# Shaping a minibinder against a bacterial Aha1-like protein

The target is a bacterial protein containing an Activator of Hsp90 ATPase homologue 1/2-like C-terminal domain; the sequence shown may be just one domain of it. Its site spans strands, helices and adjoining loops, mixing hydrophobic and polar residues.

Target sequence: MKSEIKISGDRLQITRVFHAPRALVFGWWTQAEKLRQWSGCKQATACEIVMDFRVGGGFTQKMQIAVNGGTCEFSFSGTYQEIVDPERIVYRADFGNVATRVTVEFFEEGQHTKVVLTHEGFPDESFCKNVSQGTSESLDKLDVLMAGQAMVSPL

Starting minibinder, 86 residues: QDFPGKGFNDYIAEYIIMAADVVRQLRKMPGGKLAAKRLLKQMRANMITYHPDDDEEDDEDVEDVEILPLPSLLRLVLVLYRALNQ

Co-folded model of the target and the binder:
Amino acid sequence: MKSEIKISGDRLQITRVFHAPRALVFGWWTQAEKLRQWSGCKQATACEIVMDFRVGGGFTQKMQIAVNGGTCEFSFSGTYQEIVDPERIVYRADFGNVATRVTVEFFEEGQHTKVVLTHEGFPDESFCKNVSQGTSESLDKLDVLMAGQAMVSPL
Amino acid sequence: QDFPGKGFNDYIAEYIIMAADVVRQLRKMPGGKLAAKRLLKQMRANMITYHPDDDEEDDEDVEDVEILPLPSLLRLVLVLYRALNQ
Repeated sequence: MKSEIKISGDRLQITRVFHAPRALVFGWWTQAEKLRQWSGCKQATACEIVMDFRVGGGFTQKMQIAVNGGTCEFSFSGTYQEIVDPERIVYRADFGNVATRVTVEFFEEGQHTKVVLTHEGFPDESFCKNVSQGTSESLDKLDVLMAGQAMVSPL
Repeated sequence: QDFPGKGFNDYIAEYIIMAADVVRQLRKMPGGKLAAKRLLKQMRANMITYHPDDDEEDDEDVEDVEILPLPSLLRLVLVLYRALNQ
């Protein structure tokens, strides 16, 4: 269950198969509590996610990070542009002056789900490479969370 | 450098830790306080706010500087961090 990663300039695409039904996999993108479990930040002392999961709805993620001699706070936000339950989510994520777009597509493959995640609008390929590793590792966490679910492992 | 089980947020957090360290080191250098203020302005414009525990002399009286997009700011932070920690 390894991620397949393709990087082209300002764009990354990750393909990964999850051993779970599509509706279940889709559900892990739709609630702040679920997102926090697999997209969290190990180095943050606080991580808050607020989201309105609907077309035109916004999300905000805020992290507090302990540093020597103080704290830092980092936040970013975005807007959901398209939601087709349980097949596709498109959202805009803005990082200062850099507008990016994320497209997450969910395909049924028997009792499995193939997820294709496309993130585009990065200003250079080096940044894409760093982000792709982080994104792949977050999907590894999600895979572990779903693999611990008894409903998909009938022994 | 490797942060297993981390997403985009952990990547950014690592650079934020380096940026705060650069600010602290610049403030100690002769003539470095202006460079520190400029870096803090870049960070704030990119949604990064540094809250030092015991220093409140951070009045934002710096001349206009062109704001770097976040990826360029992170690259600058890495260059400065490496230069200051050789």

All structures and effects on binding here are computed, not measured. Each step changes the binder in the parent, meaning the best design so far.

## Step 1: Asn9Tyr + Ile16Thr

With Asn9Tyr + Ile16Thr, does the binder become less sticky toward the target?

Prediction: Yes, less sticky, so the parent stays. In the loop before the binder's first helix, Tyr9 trades a hydrogen bond to the backbone of target Ser39 for one to Gln61 and broader packing. Within that helix, Thr16 keeps target Cys72 but loses Ile65 and Phe74. Lost hydrophobic packing may explain the decline, though neither change is tested alone.

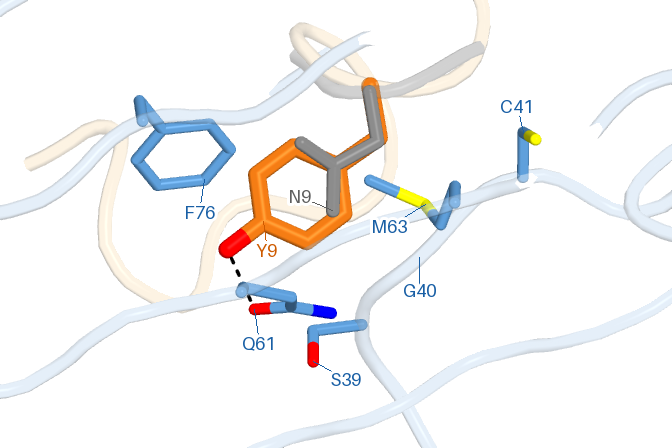
Asn9Tyr near target Ser39, Gln61, Met63 and Phe76, with the old side chain gray, the new one orange and target residues blue. Each close-up shows one of several predicted models, with close polar atoms joined by dashes; only those that persist from model to model count as bonds in the text.

## Step 2: Asp10Glu

Which label fits Asp10Glu: beneficial, detrimental or neutral?

Prediction: Neutral, and the change is not kept. In the binder's first helix, Asp10 hydrogen-bonds to the backbone of target Lys42. Glu10 instead lies against target Lys42 and Gln43, bonding to the latter through its own backbone. With charge preserved, this looks like an even trade.

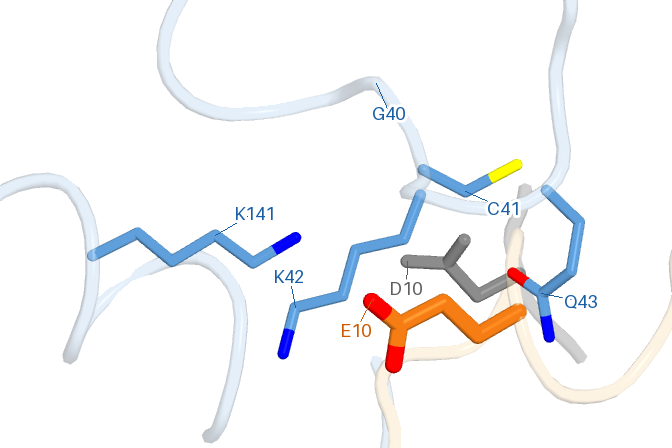
Asp10Glu beside target Cys41, Lys42 and Gln43.

## Step 3: Ile12Val

True or false: relative to the parent, Ile12Val would favor binding?

Prediction: False; binding would be essentially unaffected, and the parent stands. Either side chain reaches from the binder's first helix to target Phe74, suggesting that isoleucine's extra carbon adds little.

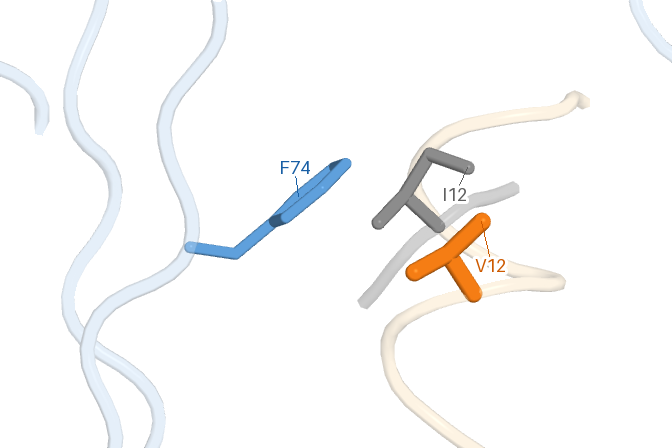
Ile12Val beside target Phe74.

## Step 4: Ile48Leu + Tyr50His

Does Ile48Leu + Tyr50His make the binder less sticky?

Prediction: Yes, far less sticky, so both are discarded. The parent's strand pairs with a target strand, placing Ile48 against target Phe74 and Tyr50 against target Val67 and Cys72. Altered branching and a more polar ring might upset this fit, but the variant cannot be placed reliably, so its contacts offer no explanation.

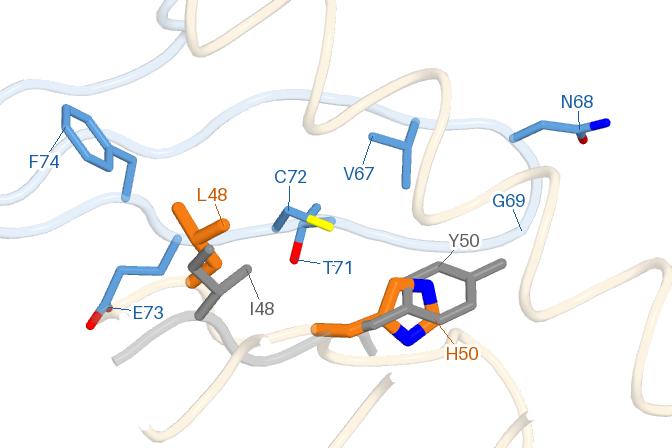
Ile48Leu + Tyr50His with target Val67, Cys72 and Phe74.

## Step 5: Ile17Lys

Is Ile17Lys beneficial, detrimental or neutral?

Prediction: Neutral, leaving the parent in place. On the binder's first helix, Lys17 retains the contact with target Ile65 and adds a hydrogen bond to Gln43, while binder Glu14 loses its backbone bond to that same residue. Lysine's hydrocarbon stem probably stands in for isoleucine.

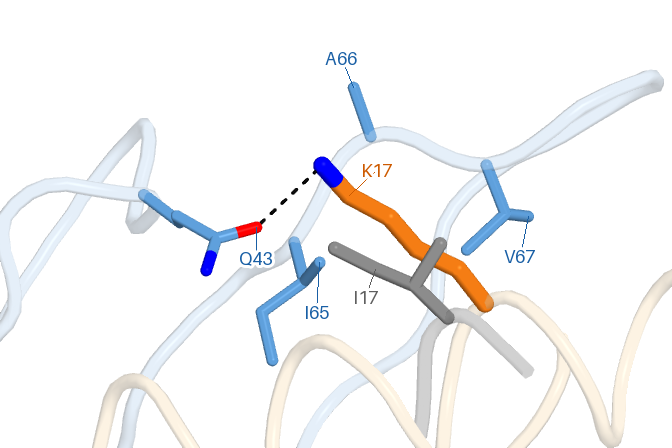
Ile17Lys near target Gln43 and Ile65.

## Step 6: Asn9Tyr + Met47Gly

True or false: Asn9Tyr + Met47Gly would favor binding over the parent?

Prediction: True, and this variant becomes the parent. Binder Tyr9 gives up the hydrogen bond to target Ser39 but keeps Cys41 and Met63 and reaches Phe76. Gly47, just before the binder's strand, preserves the backbone pairing with target Ser75. Added aromatic packing is a plausible cause, although the two changes cannot be separated.

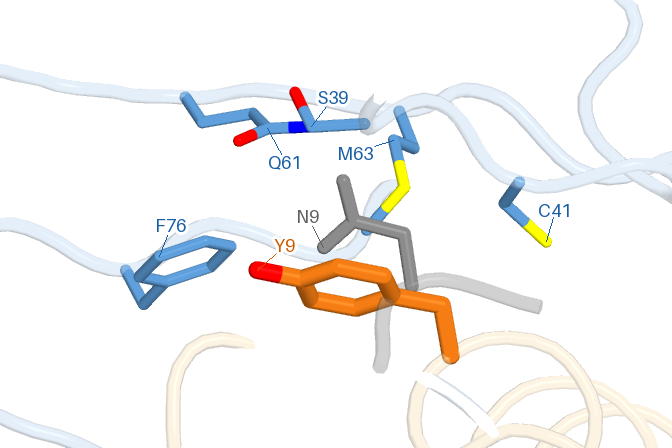
Asn9Tyr among target Cys41, Met63 and Phe76.

## Step 7: Ile12Leu + Arg24Ala

Is the binder less sticky with Ile12Leu + Arg24Ala?

Prediction: Yes, less sticky, and neither is kept. In the binder's first helix, Leu12 touches target Phe76 as well as Phe74, whereas Ala24 loses arginine's contact with target Asn68. Either that loss or a poorer fit of leucine could be responsible.

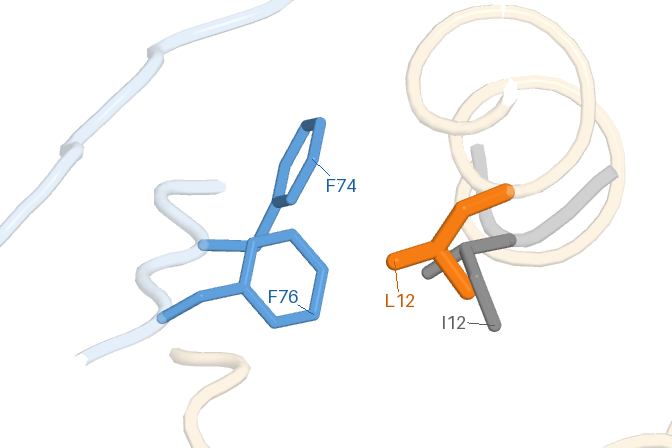
Ile12Leu beside target Phe74 and Phe76.

## Step 8: Ile48Phe

Which describes Ile48Phe: beneficial, detrimental or neutral?

Prediction: Strongly detrimental, so the parent retains Ile48. Both side chains reach from the binder's strand to target Phe74, and the contacts do not explain the drop. Isoleucine's beta-branched shape suits strands, and a bulky ring may fit this space poorly.

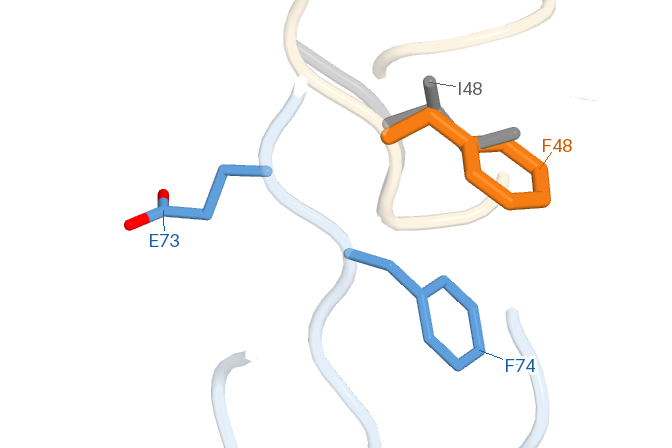
Ile48Phe beside target Glu73 and Phe74.

## Step 9: Phe8Glu + Tyr50Gly

True or false: compared with the parent, Phe8Glu + Tyr50Gly would favor binding?

Prediction: True, and both changes carry forward. In the binder's loop, Phe8 rests against target Phe95, Phe127 and Val131. Glu8 instead hydrogen-bonds to target Ser39, touches Thr135 and uses its backbone to bond with Gly40 and Ser138.

Meanwhile, Gly50 loses the packing against target Val67 and Cys72, and binder His51 and Asp53 lose their backbone bonds to target Thr71 and Gly69. The new polar network may outweigh this loosening of the strand.

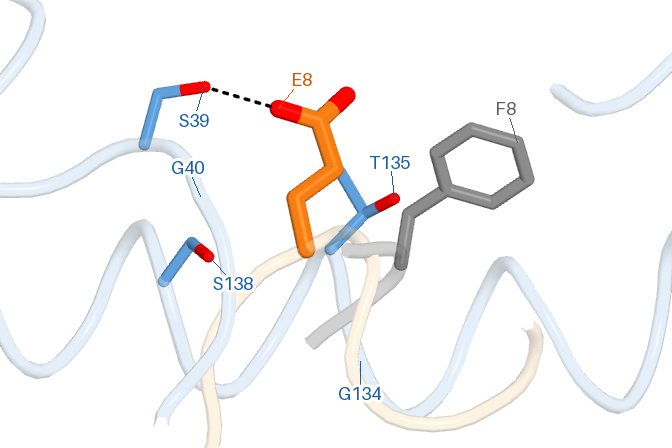
Phe8Glu near target Ser39, Gly40, Thr135 and Ser138, with the old binder laid onto the new pose.

## Step 10: Tyr11Glu + Ala13Gln

With Tyr11Glu + Ala13Gln, does the binder lose stickiness?

Prediction: Yes, a great deal, so the parent stays. In the binder's first helix, Glu11 hydrogen-bonds to target Asn130 but lacks tyrosine's contact with Phe127. Gln13 meets the same target residues as alanine: Cys41, Gln43 and Ile65. Lost aromatic packing, crowding by glutamine, or both may be to blame.

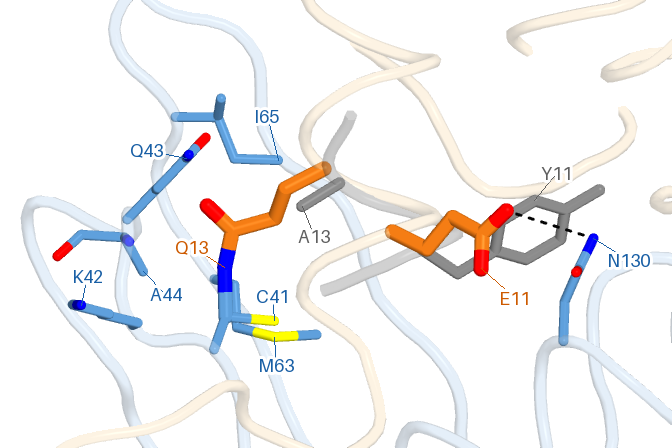
Tyr11Glu + Ala13Gln with target Cys41, Gln43, Ile65 and Asn130.

## Step 11: Gly50Tyr

Should Gly50Tyr be labelled beneficial, detrimental or neutral?

Prediction: Beneficial, giving a new parent. Where glycine only grazes target Thr71, the restored tyrosine covers Val67 and Cys72, and binder His51 regains its backbone bond to target Thr71. The ring probably steadies the strand pairing. This design differs from that of step 6 only by Phe8Glu, so that change is also favorable by itself in the predictions.

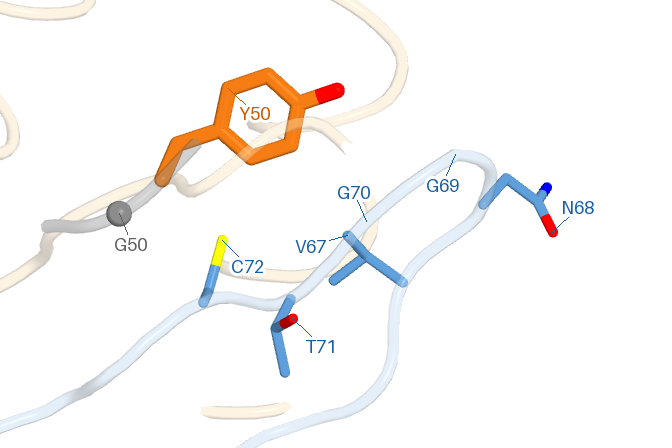
Gly50Tyr near target Val67, Thr71 and Cys72.

## Step 12: Leu68Met

True or false: Leu68Met would favor binding relative to the parent?

Prediction: False; binding would be about the same, and Leu68 stays. At this binder loop position, either residue merely brushes target Asn97, so exchanging similar hydrophobic side chains probably matters little.

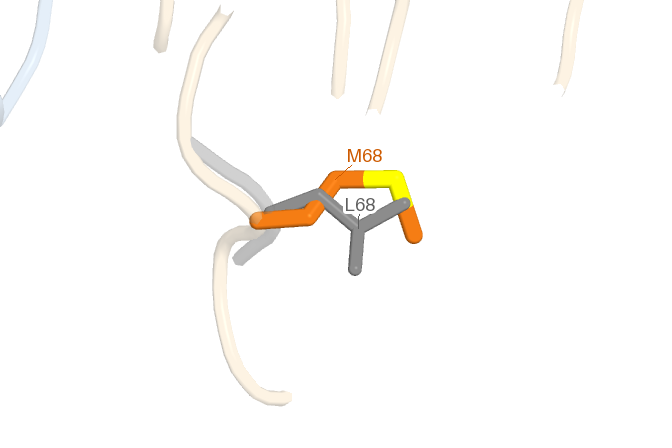
Leu68Met, with no target residue close enough to draw.

## Step 13: Glu8Ala + Leu70Lys

Does Glu8Ala + Leu70Lys leave the binder less sticky?

Prediction: Yes, much less sticky, and both are dropped. Binder Ala8 keeps backbone bonds to target Gly134 and Ser138 but loses the hydrogen bonds to Ser39 and Gly40. In the binder's third helix, Lys70 loses target Phe95 and brings a charge beside Phe127. Both the thinner polar network and a charge on an aromatic surface could hurt.

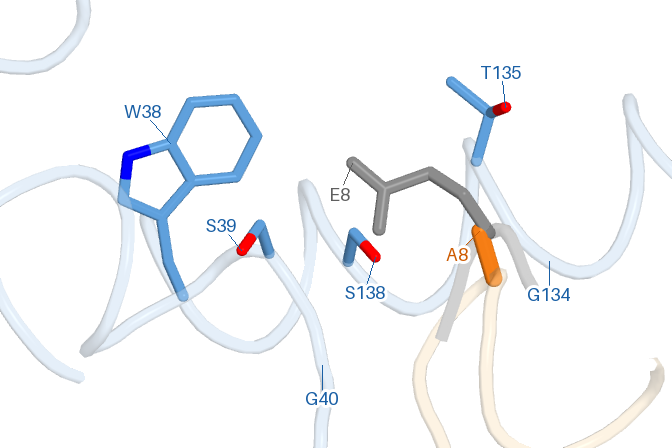
Glu8Ala near target Ser39, Gly40, Gly134 and Ser138.

## Step 14: Ala45Ser + Ile48Asn

Is Ala45Ser + Ile48Asn best called beneficial, detrimental or neutral?

Prediction: Strongly detrimental, so the parent stands. Position 45, in the binder's second helix, hardly reaches the target in either form. Binder Asn48 still touches target Phe74, but sets a polar amide against its ring. That mismatch is the likelier cause, given the other results at position 48, though it is not isolated here.

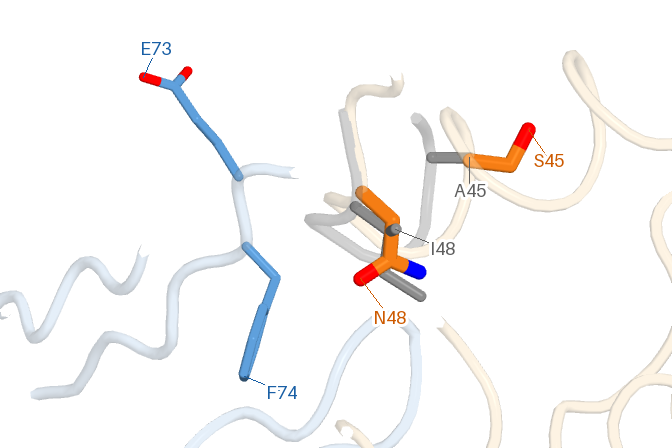
Ala45Ser + Ile48Asn with target Glu73 and Phe74.

## Step 15: Gly5Phe

True or false: against the parent, Gly5Phe would favor binding?

Prediction: False; binding would be little altered, and the change is not adopted. Gly5, in the binder's opening loop, only skims the target, while Phe5 lies against target Asp140, Lys141 and Val144. Binder Glu8 loses its backbone bond to target Gly134, which may offset the added packing.

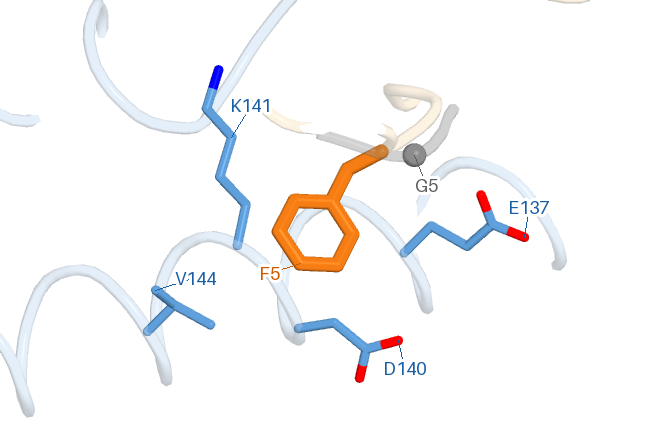
Gly5Phe near target Asp140, Lys141 and Val144.

## The resulting design

The best design comes from step 11 and carries Phe8Glu + Asn9Tyr + Met47Gly. It is predicted to bind far better than the start, with a confidently modelled interface.

Final sequence: QDFPGKGEYDYIAEYIIMAADVVRQLRKMPGGKLAAKRLLKQMRANGITYHPDDDEEDDEDVEDVEILPLPSLLRLVLVLYRALNQ

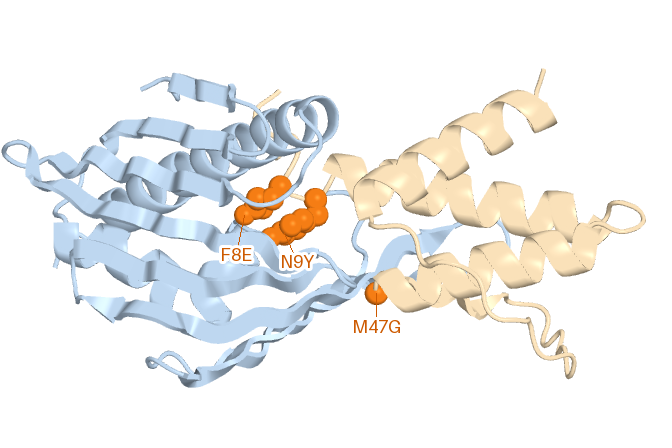
The final complex, with the target pale blue, the binder pale orange and side chains that differ from the start as orange spheres.

## What this target wants from a binder

The predictions favor a binder strand whose backbone pairs with target Thr71, Glu73 and Ser75. On it, they favor isoleucine at position 48 against target Phe74 and tyrosine at 50 over target Val67 and Cys72. In the binder's opening loop, they prefer glutamate at 8, hydrogen-bonded to target Ser39, Gly40 and Ser138. Tyrosine at 9, against target Met63 and Phe76, is favored in combination with glycine at 47.

Paired changes suggest, less firmly, keeping the binder's aromatic Tyr11 and hydrophobic Leu70 against target Phe127, along with its small Ala13, hydrophobic Ile16 and long Arg24. The individual changes tried at binder positions 5, 10, 12, 17 and 68 make little predicted difference.

Above all, the predictions disfavor replacing binder Ile48, since every variant that does so fares far worse. They also caution against polar or charged replacements that give up packing on the target's aromatic residues.